# Reading a nanobody interface on a bacterial DUF1425 protein

A tyrosine on one of the target's strands offers both an aromatic ring and a hydroxyl group, in a site dotted with acidic and basic side chains. The target is a bacterial DUF1425 domain-containing protein, and the binder is a nanobody. All structures and binding effects here are computed, not measured.

Target sequence: MNKGLVLACLLLGLSACAPHTGGIMISSTGEVRVDNGSFHSDVDVSAVTTQAEAGFLRARGTIISKSPKDQRLQYKFTWYDINGATVEDEGVSWKSLKLHGKQQMQVTALSPNATAVRCELYVREAISN

Starting nanobody: QVQLVESGGGLVQAEGSLRLSCLVSGDFSGYYNMGWYRQAPGKQREFVARISFSGRTYYADSVRGRFTISKDNSKKTLYLQMGSLQPEDTAVYYCRLAGFHDYWGQGTQVTVSS

The two are predicted to dock like this:
Amino acid sequence: MNKGLVLACLLLGLSACAPHTGGIMISSTGEVRVDNGSFHSDVDVSAVTTQAEAGFLRARGTIISKSPKDQRLQYKFTWYDINGATVEDEGVSWKSLKLHGKQQMQVTALSPNATAVRCELYVREAISN
Amino acid sequence: QVQLVESGGGLVQAEGSLRLSCLVSGDFSGYYNMGWYRQAPGKQREFVARISFSGRTYYADSVRGRFTISKDNSKKTLYLQMGSLQPEDTAVYYCRLAGFHDYWGQGTQVTVSS
């Protein structure tokens, strides 16, 4: 008796490829990661800096278009304490940004609390919906 | 799409050891920060350990010296070796990948009896 050819299927192997993602990360300590070189040919991100502000840290970075076309991007800052633990990360949302061709735009964030000592800026292609 | 499946949880005596595994399915590049979090009943989820995409490891003070995070890219698996377990380590343990996207597993229960 067949066990059923059921099919087990493979339905899954097709559970949809994730949307193609392009992204750049730069940390306040200078670490850089690029997820997709094609994205990097169109978008660049400056060094990320932090400054003390009333017991918190203010981060700044600049997102730069290298393309003549408009781009819909998202960005997020993630923060870490001295132990490398994430600081209030679950409540942080991606922010949307439209960047016209060859424009650049500074983005900033204030750390969620006084325990943060460094951050990472993530920039990615906007994900629909 | 990336999915995370934890395994290796269970009941263990105090001072015992347990190894958790997190299998990553889908396209896994290794460009994510990978970590473990835990949530005891009635408490907020808390950070346990993280391994960055560069391989540097970080630990919560409460587990430093007792737990070791590691990964095996060829098996697409993240590990948490837990030693000297105590009743206060009892929680649901979650695997997380964070970076250009944020993925969580469904959790695995660890119960440490005295």

Numbering runs sequentially along each chain and follows no antibody scheme. Mutations are always in the binder, whose variable loops are CDR1, CDR2 and CDR3. Each variant is built on the running best and compared with it.

## N33→D

Problem: N33 in CDR1 hydrogen-bonds to target Y80 and E120. Is the N33→D variant predicted to bind more tightly than the starting design?

Solution: Yes, more tightly. The aspartate trades those bonds for a salt bridge with target R33, which apparently outweighs repulsion from target E120. This variant becomes the running best.

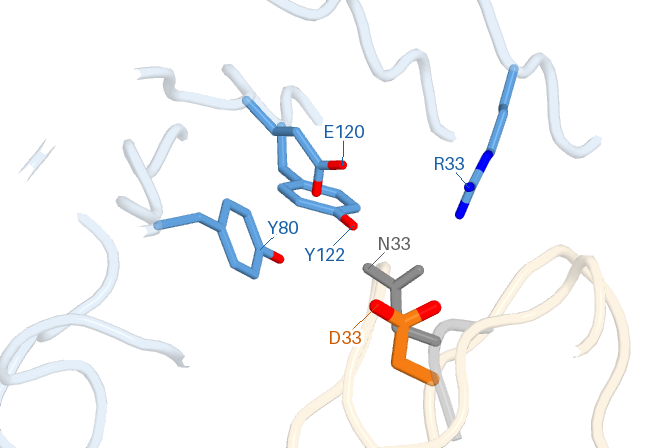
N33→D, with the old side chain gray, the new one orange, and target R33, Y80, E120 and Y122 blue. Each close-up shows one of several predicted models, with close polar atoms joined by dashes; a bond that most other predictions lack is treated as absent in the text.

## G99→A

Problem: G99 in CDR3 grazes target K76, W94 and Y122. If I introduce G99→A, does predicted binding go down?

Solution: Yes, it drops sharply, and the binder cannot be placed reliably. The loop may need glycine's small size or backbone freedom. G99 stays.

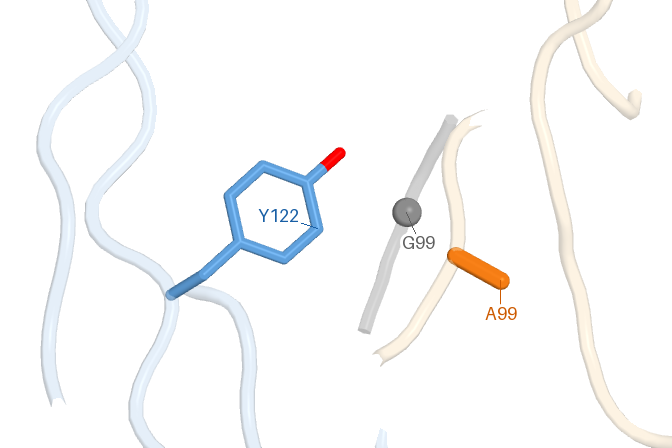
G99→A, overlaid on the earlier design's pose, beside target Y122.

## G30→S

Problem: G30 in CDR1 only brushes target D35. Would you expect G30→S to loosen the binder's hold?

Solution: No, the predicted hold is essentially unchanged. Serine finds no lasting partner, suggesting a peripheral position. Elsewhere, binder H101 swaps packing against target T21 for a hydrogen bond to it. The mutation is not kept.

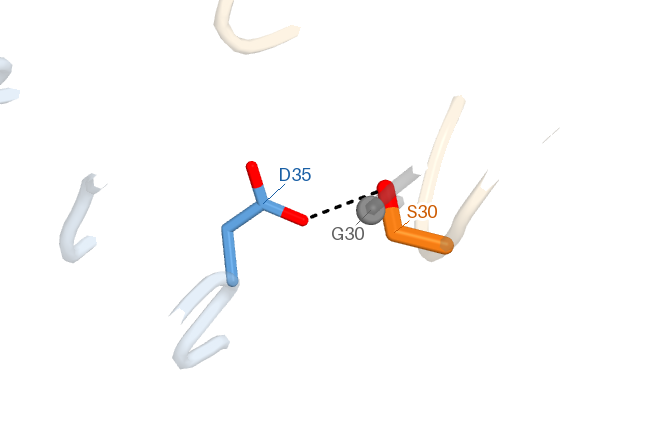
G30→S near target D35.

## R96→Y

Problem: R96 in CDR3 forms a salt bridge with target D89, close to the target's positive K76. Would R96→Y be a predicted gain or loss for binding?

Solution: A large loss, with no dependable pose. Pairing with the aspartate probably matters more than relieving repulsion from the lysine, though the ring may also fit badly. R96 stays.

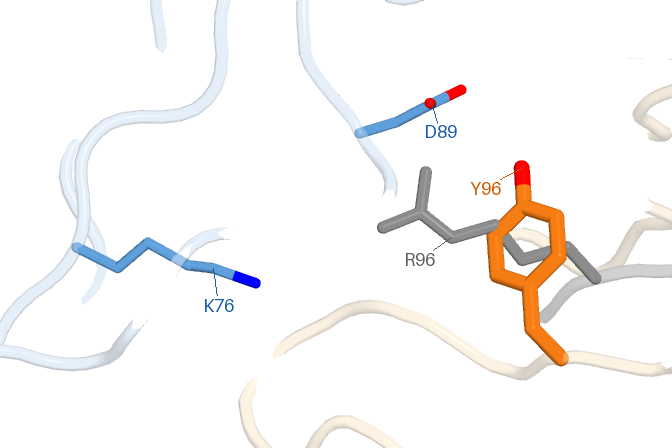
R96→Y with target K76 and D89.

## F100→I

Problem: F100 in CDR3 rests against target G23, I24, M25, D35 and Y122, and its backbone hydrogen-bonds to target R124. Should I expect F100→I to leave binding intact, or change it?

Solution: Predicted binding changes, much for the worse, and placement becomes uncertain. Isoleucine is hydrophobic too, but its branched shape likely cannot replace a broad, flat ring. F100 stays.

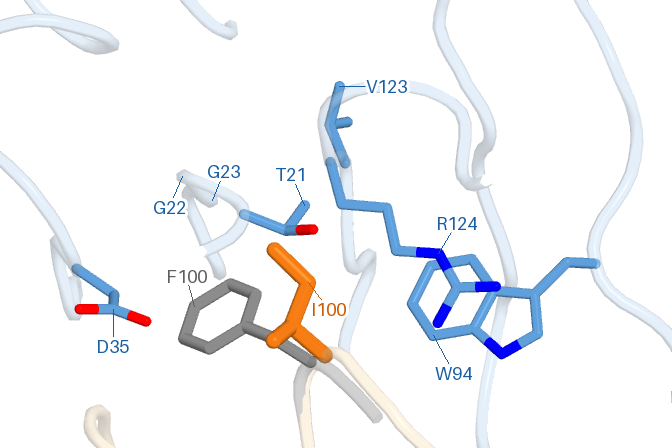
F100→I, overlaid on the earlier pose, with target G23, D35, W94 and R124.

## D33→K

Problem: Binder D33 pairs with target R33 but lies near the target's negative E120. With D33→K, is the binder predicted to hold on more firmly?

Solution: No, less firmly. Lysine forms a salt bridge with target E120 instead, so the target's arginine seems the more valuable partner. D33 stays.

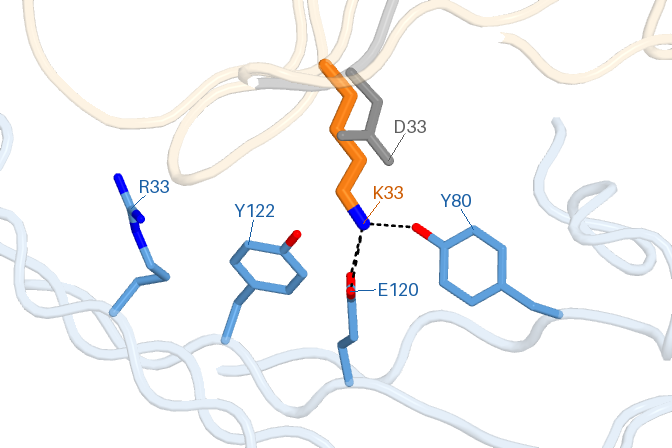
D33→K with target R33, Y80, E120 and Y122.

## Y32→A

Problem: Y32 in CDR1 has no consistent contact with the target. Is the Y32→A variant predicted to bind more tightly than the running best?

Solution: No, about as tightly. Alanine has no regular partner either, so this side chain probably contributes little to the interface. The running best keeps Y32.

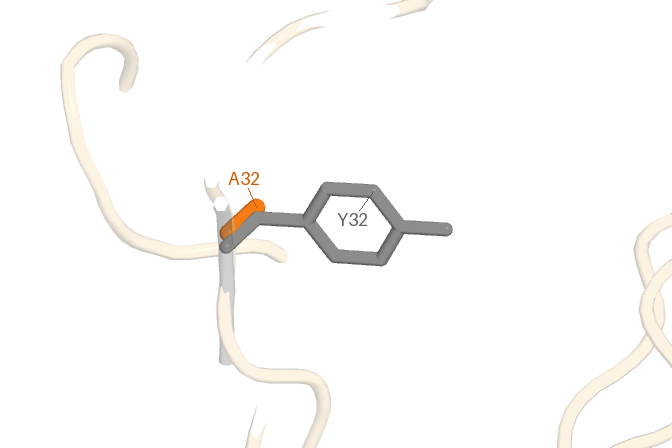
Y32→A, with no target residue close enough to draw.

## R50→Q

Problem: R50 in CDR2 lies against target Y80 and hydrogen-bonds to the backbone of target G84, near the target's positive R118. If I introduce R50→Q, does modelled binding go down?

Solution: Yes, it drops steeply, and no convincing complex emerges. Glutamine removes the like charge but may be too short to keep both contacts. R50 stays.

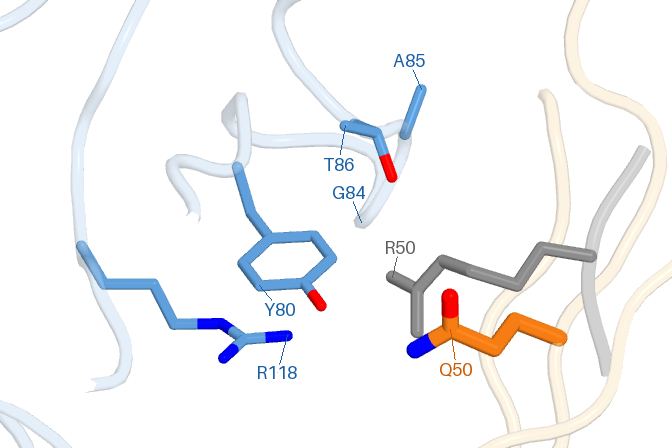
R50→Q with target Y80, G84, A85, T86 and R118.

## S29→P/F100→A

Problem: S29 in CDR1 skims target D35, while binder F100 covers the patch around target M25 and Y122. Would you expect S29→P/F100→A to loosen the hold?

Solution: Yes, the predicted hold loosens greatly, leaving the pose unresolved. Losing the ring is a plausible cause, given F100→I, but proline's effect cannot be separated out. Neither mutation is kept.

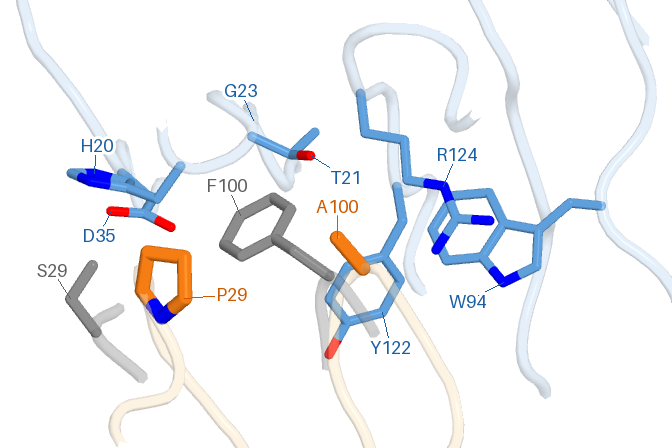
S29→P/F100→A, overlaid on the earlier pose, with target G23, D35, Y122 and R124.

## D102→A

Problem: D102 in CDR3 makes a salt bridge with target K76 and a hydrogen bond to target W94. Would D102→A be a gain or a loss for predicted binding?

Solution: A loss, and the binder's placement is uncertain. Alanine's methyl group can make neither polar interaction, which likely explains the decline. D102 stays.

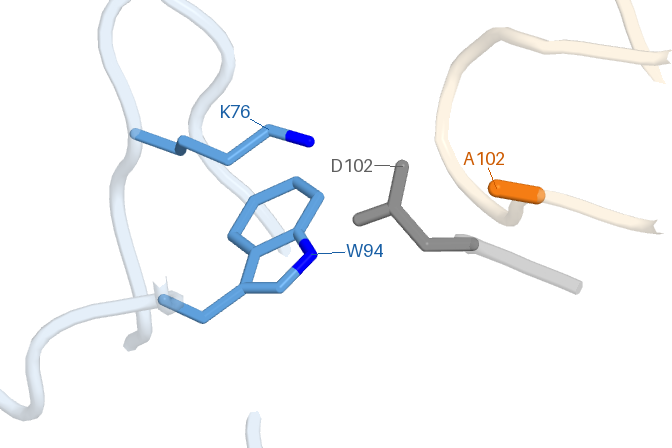
D102→A with target K76 and W94.

## G30→R/F53→Y

Problem: Binder G30 brushes target D35, and F53 in CDR2 leans on target R33. Should I expect G30→R/F53→Y to leave binding intact, or change it?

Solution: Predicted binding changes for the better. Y53 keeps the packing and adds a hydrogen bond to target E31, while R30 finds no stable partner. Binder S29 and H101 gain hydrogen bonds to target D35 and T21, respectively. The new hydroxyl may help, but neither mutation is tested alone. Both join the running best.

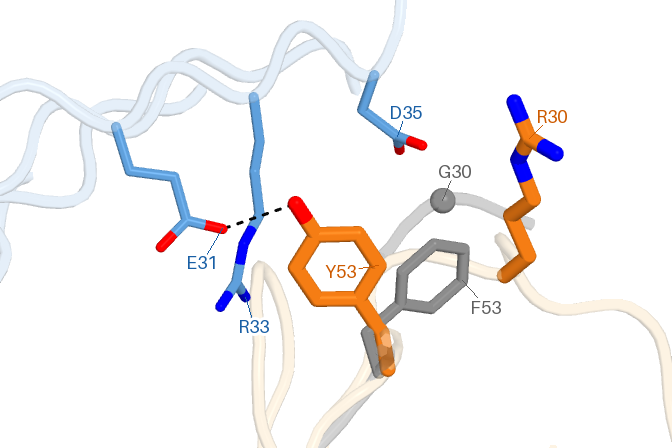
G30→R/F53→Y with target E31, R33 and D35.

## S29→R/D33→R

Problem: Binder S29 now hydrogen-bonds to target D35, and binder D33 pairs with target R33. With S29→R/D33→R, is the binder expected to hold on more firmly?

Solution: No, far less firmly, with no trustworthy pose. A positive charge facing target R33 may be unfavorable, as D33→K suggests, although the mutation at position 29 could contribute. Both are discarded.

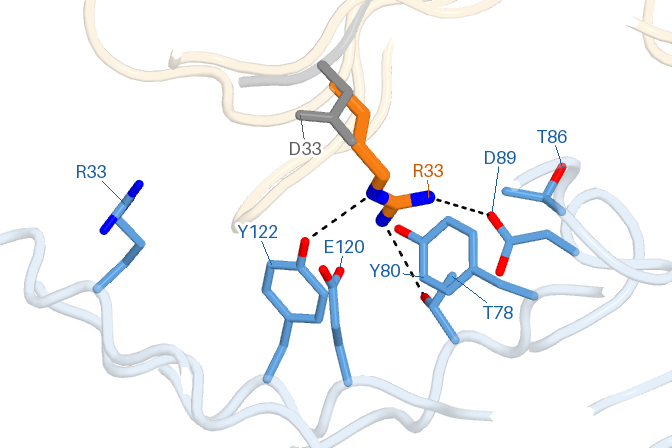
D33→R with target R33, Y80, D89 and E120.

## H101→A

Problem: H101 in CDR3 hydrogen-bonds to target T21 and sits against target T21 and I127. Is the H101→A variant predicted to bind more tightly than the running best?

Solution: Yes, more tightly. Alanine only grazes target W94 and R124, so the contacts do not explain the gain. Perhaps a smaller residue lets the loop settle more easily. A101 is carried forward.

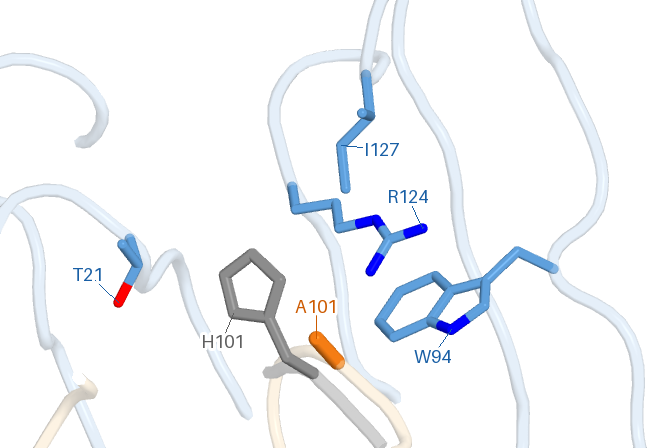
H101→A with target T21, W94, R124 and I127.

## Y31→F

Problem: Y31 in CDR1 packs against target R33 and D35. If I introduce Y31→F, does computed binding go down?

Solution: Yes, it falls a long way, and the binder has no reliable placement. Only the hydroxyl is removed, which suggests that it matters, though the packing contacts do not reveal why. Y31 stays.

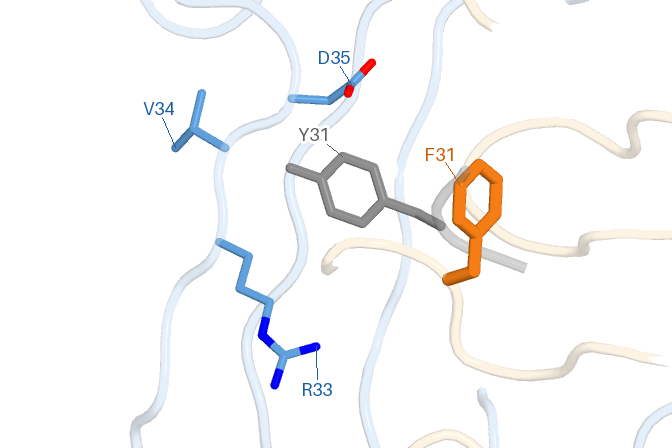
Y31→F with target R33, V34 and D35.

## A98→W

Problem: A98 in CDR3 makes no sustained contact with the target. Would you expect A98→W to loosen the hold?

Solution: No, it tightens the predicted hold. Tryptophan hydrogen-bonds to target Y80 and rests on target T86, probably filling unused space with a ring that also carries a hydrogen-bond donor. Binder Y31 gains packing against target V34, and binder D61 a hydrogen bond to target N83. W98 joins the running best.

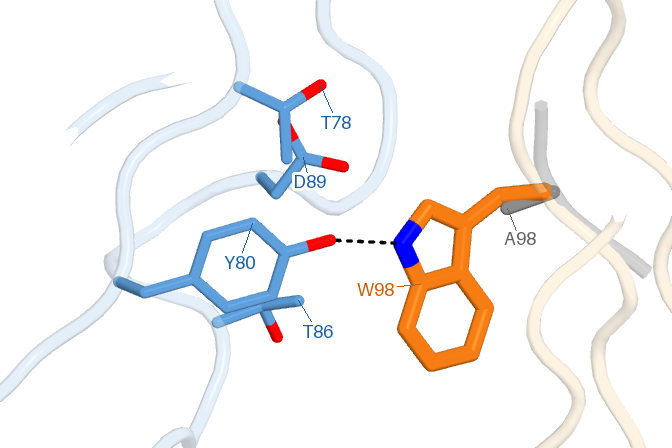
A98→W with target T78, Y80, T86 and D89.

## Y31→N/G99→A

Problem: Binder Y31 lies against target R33, V34 and D35, while binder G99 lightly contacts target W94 and Y122. Would Y31→N/G99→A be a predicted gain or loss for binding?

Solution: A large loss, with no well-defined complex. G99→A is harmful alone in an earlier design, and Y31→F suggests that position 31 is also sensitive, so either mutation could be responsible. Neither is kept.

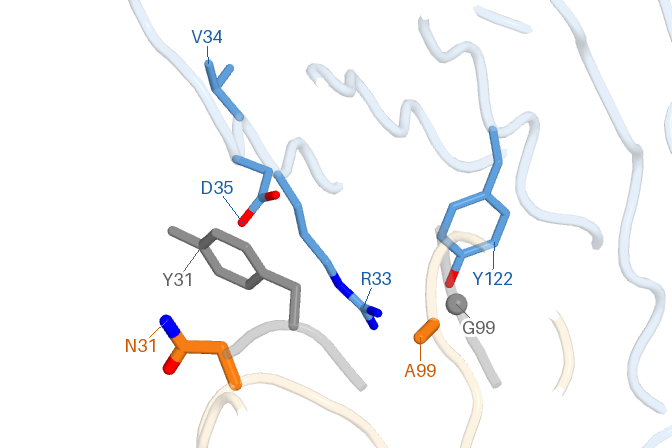
Y31→N/G99→A, overlaid on the earlier pose, with target R33, V34, D35 and Y122.

## R50→Y/F100→L

Problem: Binder R50 contacts target Y80 and G84, and binder F100 covers the patch around target M25 and Y122. Should I expect R50→Y/F100→L to leave binding intact, or change it?

Solution: Predicted binding changes greatly for the worse, and the pose is uncertain. Both positions also fare badly in single mutations, so losing either arginine's reach or phenylalanine's flat face might suffice. Both mutations are dropped.

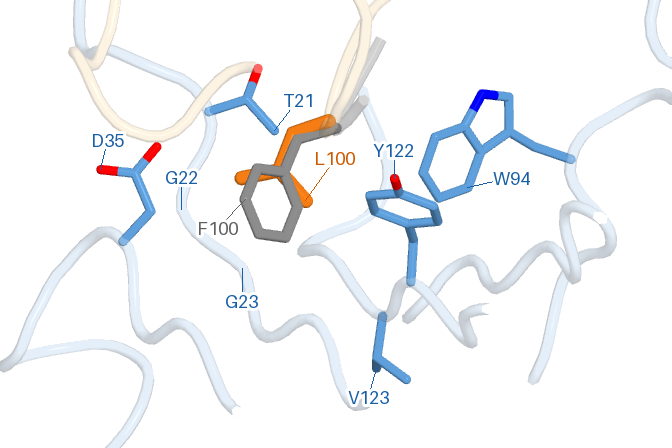
F100→L with target G23, D35, W94 and Y122.

## The resulting design

The overall best carries G30→R/N33→D/F53→Y/A98→W/H101→A. It is predicted to bind far better than the starting nanobody, with a confidently modelled interface.

Final sequence: QVQLVESGGGLVQAEGSLRLSCLVSGDFSRYYDMGWYRQAPGKQREFVARISYSGRTYYADSVRGRFTISKDNSKKTLYLQMGSLQPEDTAVYYCRLWGFADYWGQGTQVTVSS

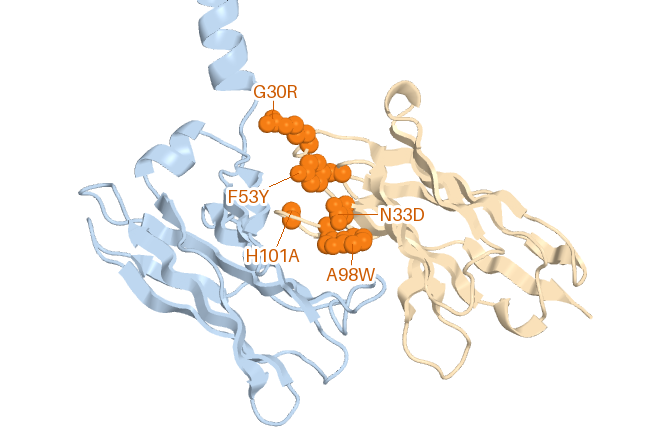
The final complex, with the target pale blue, the binder pale orange and side chains that differ from the start as orange spheres.

## What this target wants from a binder

In CDR3, the predictions favor phenylalanine at 100 against the target's G23–M25 strand and Y122, flanked by small residues, G99 and A101. They also favor tryptophan at 98 beside target Y80 and T86, and complementary charges: binder R96 for target D89, and binder D102 for target K76.

In the other loops, they favor tyrosine at 31, aspartate at 33 facing target R33, and arginine at 50 reaching target Y80 and G84. Binder R30 and Y53 are supported only as a pair, and the hydrogen bond to target E31 is absent from the final model. The binder's framework residues Y37, F47, D61 and W104 add contacts but remain untested.

The predictions argue against a positive charge at binder position 33, aliphatic replacements for F100, even a methyl group at 99, and removing Y31's hydroxyl or the charged side chains at 50, 96 and 102.